Mutating a minibinder against a DUF4442 domain-containing protein

A methionine at the very beginning of the target chain marks this binding site, which extends along the adjoining helix to a leucine and a glutamate much later in the sequence. The target is a DUF4442 domain-containing protein from Alphaproteobacteria, and the binder is an 84-residue helical minibinder. Every structure and outcome here is a prediction, with no experimental measurement behind it.

Target sequence: MNPYDMIRAHMMRTIPFATHTGVEITRITDGEAEAILPATPETQNHIATPHAGAVFTLGETASGAAMAGAIAPILLECRPVAAEASIKYLRLAKGQLTATGKTSIPGAEALSALKAEGRIQFDVNVSITDETGELVNEMTVAWHVKSG

Starting binder sequence: NKDEEIKEEAEELLEEMEEAKEEGDKKKFRKLLKEFIEVLKKFKGVREEAKYLQEKVDEDEEQIDKDLYEAARFLFRLFLRNAN

This is the structural model for those sequences.
């Protein structure tokens, strides 16, 4: 058990829309996170592939988890909000999806800016692969974080 | 008030845990951690996170005291946020 595990568990309790969709955060570290979306009838479209909205929810959740990992030491004293998001739907997905989010800057840089300026905006890049290992989506989420 | 009493008890236990960790006294550290968790369970706003930490402590006795201490600090900071 480490502080990233506490953050993961806390987030899973405070993101009911994502958890209701079936999204699970599986790992958080400094500036990186992994989440999964199991294949279920509730998240699939009429051709038995994941609904585009569920895919977006998966990617946004992974991005928020990666952001939380990057600012973990002061996360609870901050107000993070997603400012912008873009997603590319590259190919039809098969089965369970895995999203890996990685911050565009090191966590230490984000923490320094929050200490000095009280705010920062940075991107989190998300790669989504399907059960076969194919890259099916790419996503960028800009996170705006204020301290205090 | 009740939240202030919880804050004072938890803060004192956290300080004692840090000292036990620095001294390498694993038995004392784990006793203090269990007491700390029980104190924070009294506050509804973090009860589930406290139970989660307790479950994980009970599952694996070989966990590193430094990691457990940092998890406890997160739980305390969550309490402070939700109590304000």
């Amino acid at each position: 058990m480490n502080p990233y595990d506490m953050i993961r568990a806390h987030m899973m309790r405070t993101i009911p829309f994502a958890t209701h969709t079936g999204v699970e955060i599986t790992r958080i570290t400094d500036g990186e996170a992994e989440a999964i979306l199991p294949a279920t009838p509730e998240t699939q479209n009429h051709i038995a592939t994941p609904h585009a909205g569920a895919v977006f929810t998966l990617g946004e959740t992974a991005s928020g988890a990666a952001m939380a990992g990057a600012i973990a030491p002061i996360l609870l004293e901050c107000r993070p909000v997603a400012a912008e998001a873009s997603i590319k739907y590259l190919r039809l997905a098969k089965g369970q999806l895995t999203a890996t989010g990685k911050t565009s800057i090191p966590g230490a840089e984000a923490l320094s800016a929050l200490k000095a300026e009280g705010r920062i905006q940075f991107d989190v890049n998300v790669s989504i692969t399907d059960e076969t290992g194919e890259l099916v989506n790419e996503m960028t989420v800009a996170w705006h974080v204020k301290s205090g | 008030n009740k939240d202030e009493e919880i804050k004072e008890e938890a803060e004192e236990l956290l300080e004692e845990m840090e000292e036990a960790k620095e001294e390498g006294d694993k038995k004392k550290f784990r006793k203090l951690l269990k007491e700390f968790i029980e104190v924070l369970k009294k506050f509804k706003g973090v009860r589930e996170e406290a139970k989660y930490l307790q479950e994980k402590v009970d599952e694996d006795e070989e966990q590193i005291d430094k990691d457990l201490y940092e998890a406890a600090r997160f739980l305390f900071r969550l309490f402070l946020r939700n109590a304000n």

The binder's third helix lies against target M1, M6, R8, A9, H10 and R13. Its fourth runs from the target's first three residues, past M6, I7 and H10, to P73, L76 and E77. Each variant is made from, and compared with, the best design so far, called the working design.

(1) D65S alters a binder loop residue with no steady target contact, and R81K shortens a fourth-helix side chain that rests on target L76. The pair is predicted to be advantageous and enters the working design. S65 stays clear of the target, while K81 forms a hydrogen bond to the backbone of target L76. That bond may explain the gain, although neither mutation is tested alone.

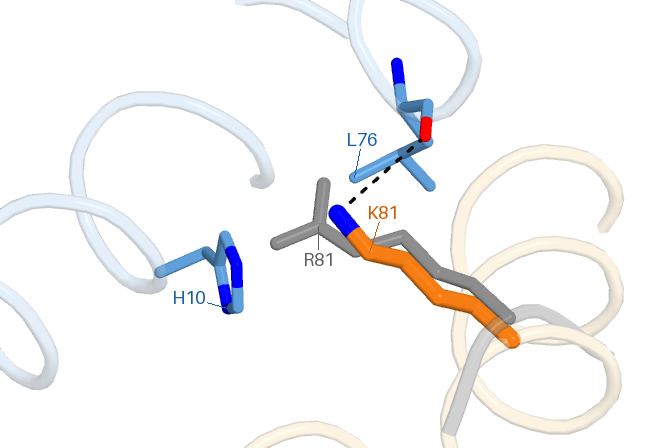
R81K near target H10 and L76, with the old side chain gray, the new one orange and target residues blue. Here and below, any dashes link polar atoms that lie close in one sampled model; the description keeps to bonds found in a majority of the models.

(2) K56L, D67I and F74Q replace binder residues that touch, respectively, target M1, target N2, and a patch formed by target M6, I7, H10 and L76. This variant is far inferior by the score and is discarded. No reliable binding geometry emerges. Exchanging an aromatic ring for a polar amide on that largely hydrophobic patch is a plausible cause.

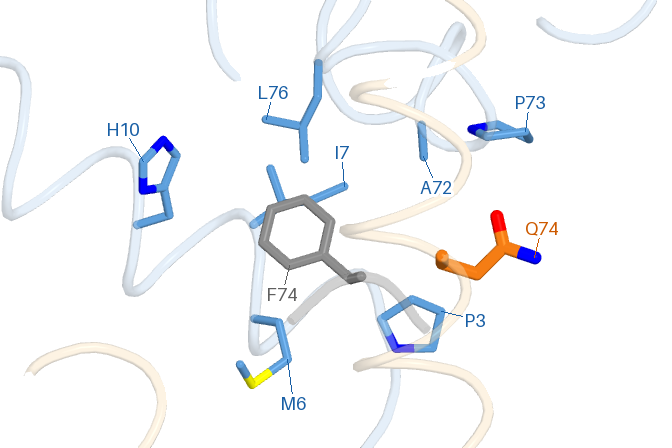
F74Q, overlaid on the earlier pose, with target M6, I7, H10 and L76.

(3) K56N changes the lysine lying against target M1. R77M removes an arginine that hydrogen-bonds to the backbone of target P73 and forms a salt bridge with target E77. Together they are predicted to be severely damaging, and neither is kept. The binder's placement becomes uncertain, perhaps because methionine can supply neither polar interaction.

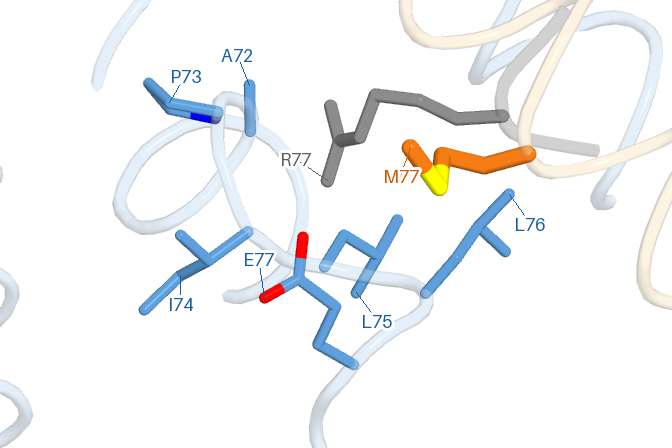
R77M beside target P73, L76 and E77.

(4) E70D shortens the residue against target P3, L78K replaces a leucine on target H10 and L76, and K81Q changes the lysine bonded to the target L76 backbone. By the score the variant is much inferior, so the working design stands. The complex is not modelled with confidence. A charge in place of the leucine may disrupt hydrophobic packing, but any of the three could contribute.

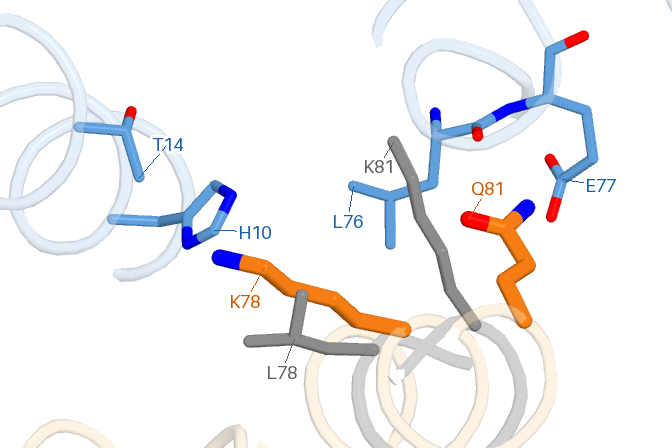
L78K and K81Q, overlaid on the earlier pose, near target H10, T14, L76 and E77.

(5) F74K, L75Y and L78R alter three fourth-helix residues that together cover target M6, I7, H10 and L76. The predicted damage is large, and the set is dropped. No dependable pose remains, probably because two positive charges now occupy a nonpolar face, with a bulkier ring where binder L75 met target M6.

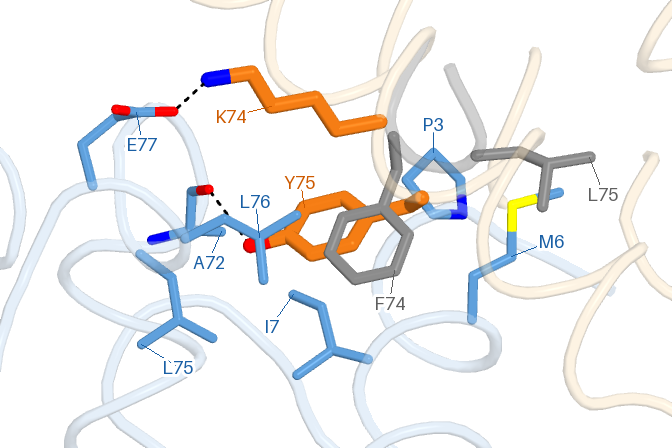
F74K and L75Y with target P3, M6, I7 and L76.

(6) L53M changes a third-helix contact with target M1 and M6, while F74S and L78A shrink two side chains that share target H10 and L76. The result is far inferior by the score and is set aside. Its binding mode is unresolved. The two truncations probably leave too little side chain to cover the hydrophobic patch.

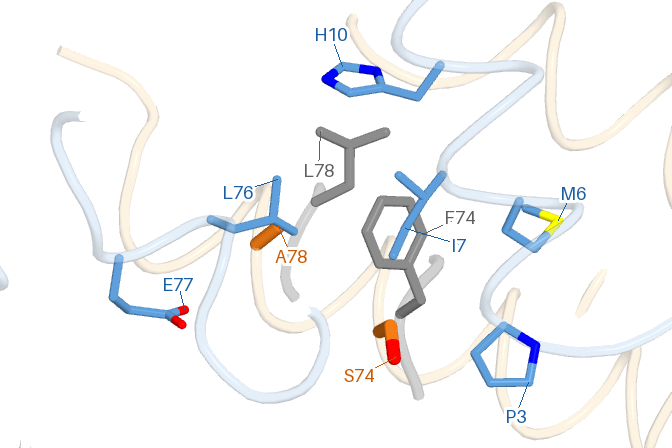
F74S and L78A, overlaid on the earlier pose, with target M6, I7, H10 and L76.

(7) A71V enlarges an alanine touching target M1, and L78Y puts a ring in place of the leucine on target H10 and L76. This combination is predicted to be highly damaging and goes no further. With no trustworthy pose to inspect, crowding at either position is only a suggestion.

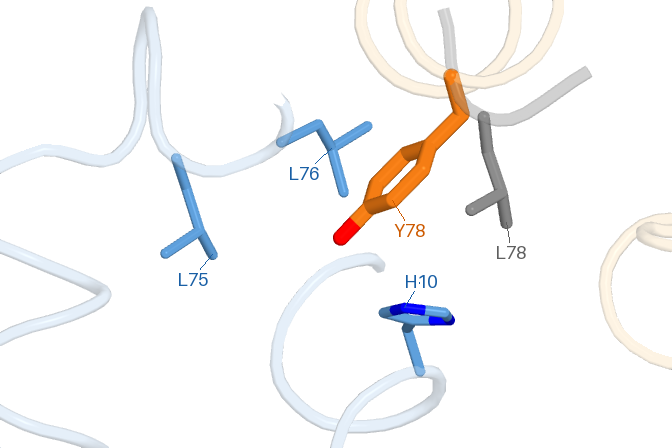
L78Y, overlaid on the earlier pose, beside target H10, L75 and L76.

(8) L68H changes a contact with target M1, F74I replaces the ring on target M6, I7, H10 and L76, and K81N alters the hydrogen-bond donor to target L76. The score places this variant far below the working design, which is retained. The interface cannot be modelled reliably. Isoleucine may lack the ring's breadth, though the two polar substitutions could also be responsible.

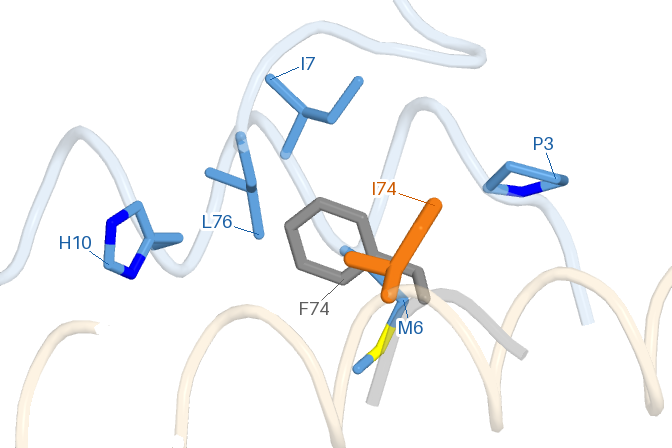
F74I facing target M6, I7, H10 and L76.

(9) E49Q neutralizes a glutamate that hydrogen-bonds to target H10 and pairs with target R13. Q63Y replaces a loop residue bonded to the backbone of target M1. The prediction is one of severe damage, and both are rejected. No convincing complex results. Glutamine cannot form the salt bridge, which may matter, as may the loop change.

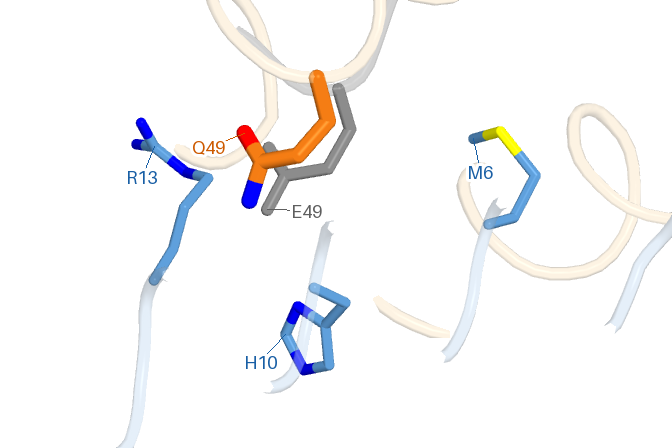
E49Q, overlaid on the earlier pose, near target M6, H10 and R13.

(10) L53F and L78F introduce rings at leucines touching target M1 and M6, and target H10 and L76, respectively. R77L replaces the arginine that reaches target P73 and E77. The variant proves greatly inferior by the score and is abandoned. Its pose is uncertain, possibly because added bulk coincides with the loss of polar bonds from binder position 77.

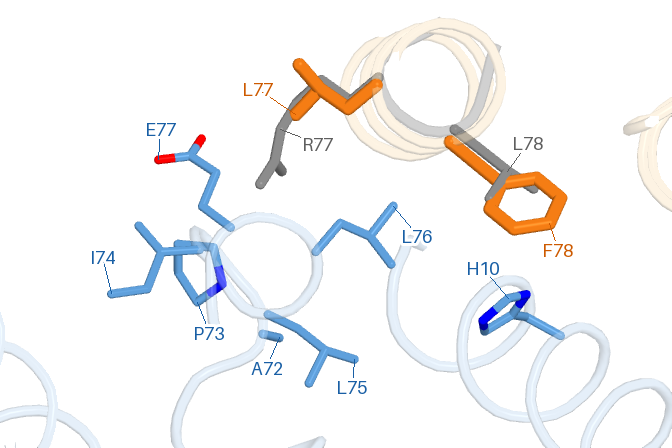
R77L and L78F with target H10, P73, L76 and E77.

(11) E48K reverses a charge next to target R13, K56P changes the residue on target M1, and D67E lengthens the one on target N2. These mutations are predicted to be strongly damaging and are not adopted. The model settles on no reliable arrangement. Proline could distort the third helix, and lysine could repel the target arginine.

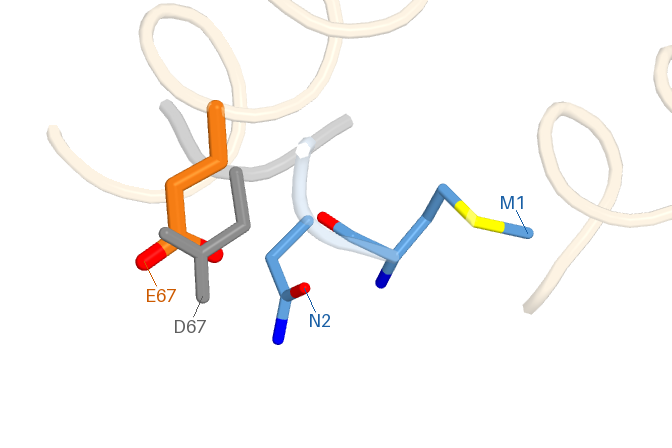
D67E beside target M1 and N2.

(12) F76Y adds a hydroxyl to a binder residue without steady target contact, and R77K changes the arginine engaging target P73 and E77. The variant is superior by the score and becomes the working design. Binder Y76 makes no lasting contact either, while K77 keeps the hydrogen bond to the target P73 backbone but loses the salt bridge. That bridge therefore appears dispensable, although the contacts do not explain the gain.

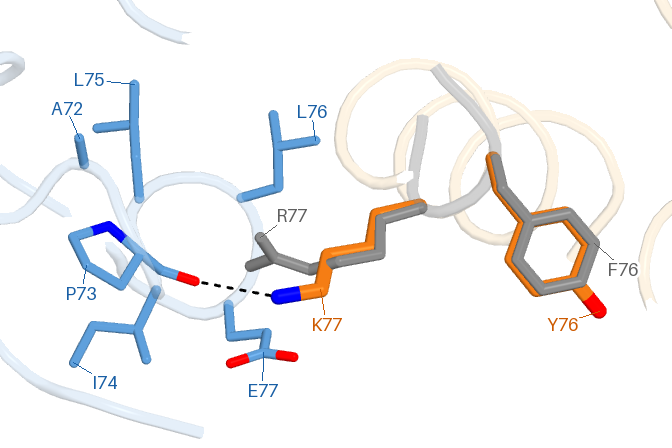
R77K and F76Y near target P73, L76 and E77.

(13) L53M changes the leucine on target M1 and M6, F74W enlarges the ring on target M6, I7, H10 and L76, and N82L alters a residue with no steady target contact. The set is predicted to be advantageous, and all three are carried forward. W74 covers the same four residues, M53 touches target M6, and L82 stays off the target. Binder E49, Y52 and A71 gain packing against target H10, D5 and P3, respectively. The broader ring may fill the patch better, but its contribution is not isolated.

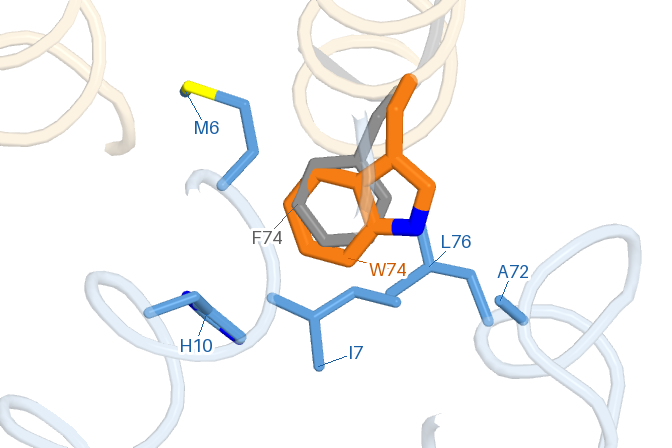
F74W against target M6, I7, H10 and L76.

(14) E70R reverses the charge beside target P3, and A71Y enlarges the alanine now touching target M1, N2 and P3. By the score this variant is far inferior, leaving the working design unchanged. R70 packs against target M1 and bonds to its backbone, Y71 meets target P3 and M6, and W74 gains target P3. However, binder Y52 and K56 lose target M1, and D67 loses target N2. The larger side chains seem to displace the start of the target chain.

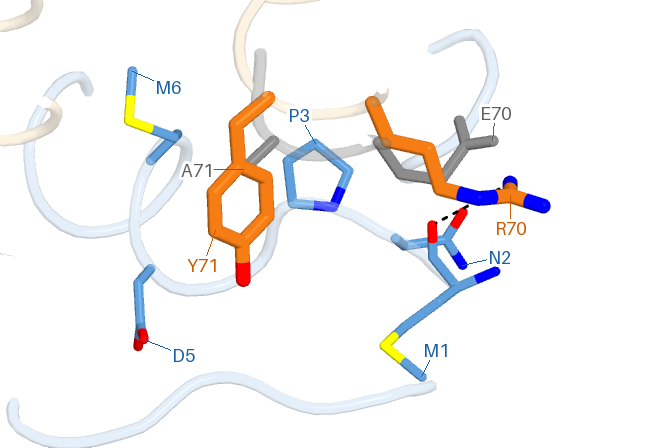
A71Y and E70R with target M1, N2, P3, D5 and M6.

(15) A71Q lengthens the same alanine against target M1, N2 and P3, and L78I rebranches the leucine on target H10 and L76. Heavy damage is predicted, and the pair is discarded. No credible pose is obtained. As with valine and tyrosine, binder position 71 may lack room, though leucine's exact shape at 78 could also matter.

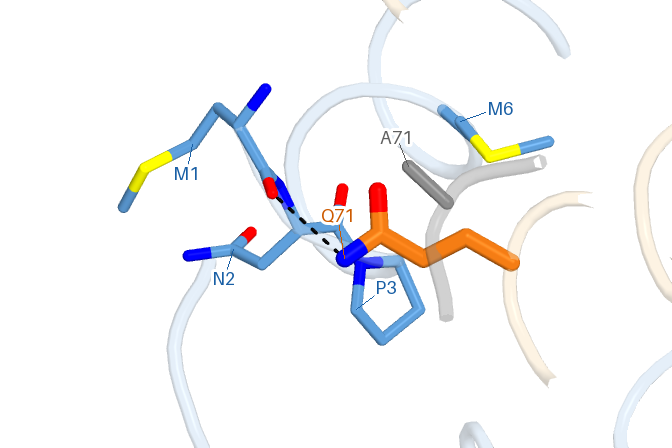
A71Q near target M1, N2, P3 and M6.

(16) E11K and K21L lie in the binder's first helix and E62D in a loop, all without steady target contact. This variant is superior by the score and takes over as the working design. The new residues also stay clear of the target, so contacts offer no explanation. An effect on the binder's own fold is possible.

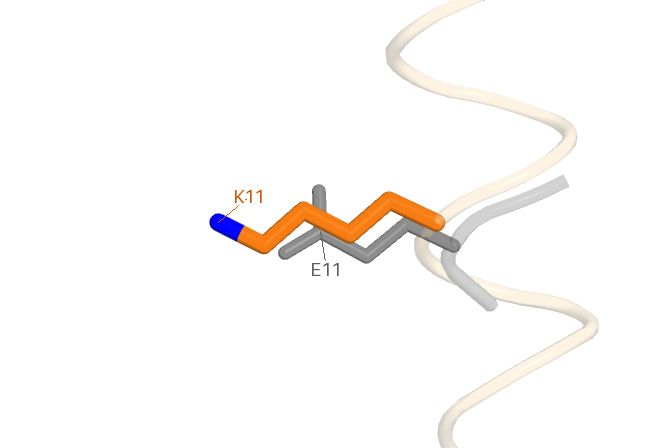
E11K, with no target residue close enough to be drawn.

(17) E22D shortens a binder residue away from the interface, and K56E reverses the charge of the lysine against target M1. The pair is predicted to be tolerated, scoring about the same, and the working design stays as it is. D22 remains off the target, and E56 still packs against target M1. This contact may depend more on side-chain length than on charge.

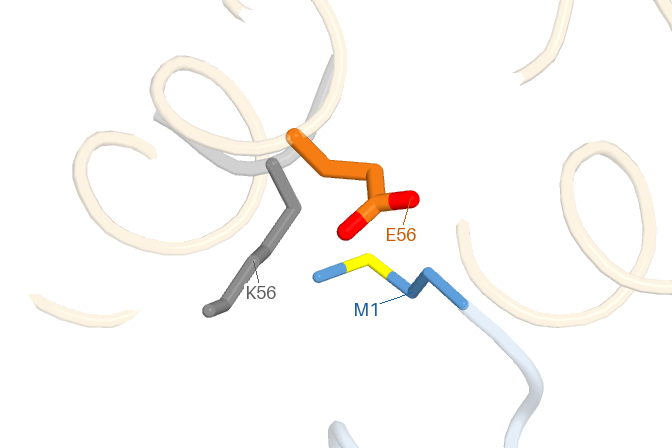
K56E beside target M1.

The best design overall is variant 16, which carries E11K, K21L, L53M, E62D, D65S, F74W, F76Y, R77K, R81K and N82L. It is far superior to the start by the score, and its interface is predicted with confidence.

Final binder sequence: NKDEEIKEEAKELLEEMEEALEEGDKKKFRKLLKEFIEVLKKFKGVREEAKYMQEKVDEDEDQISKDLYEAARWLYKLFLKLAN

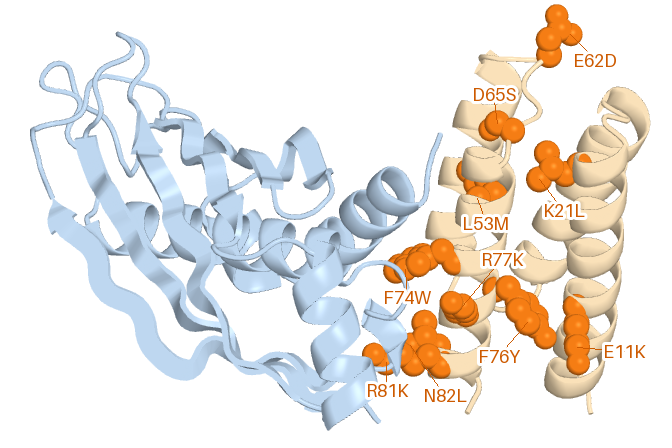
The final complex, with the target pale blue, the binder pale orange and side chains that differ from the start as orange spheres.

The predictions favor a hydrophobic center, with a large aromatic at binder position 74 covering target M6, I7, H10 and L76, flanked by leucines at 75 and 78. Around the target's first residues they favor alanine at binder 71, leucine at 68, methionine or leucine at 53, and Y52 spanning target M1 to A9. Binder 56 accepts lysine or glutamate. At the edges, the favored designs keep binder E49 engaging target H10 and R13, with E48 alongside, lysine at 77 bonding to the target P73 backbone, and lysine at 81 against target L76.

The predictions disfavor small, polar or nonaromatic residues at binder 74, anything larger than alanine at 71, nonpolar residues at 77, and every replacement tried for L78. Because all mutations arrive in combination, these preferences are inferred from recurring patterns and are not established for any single position.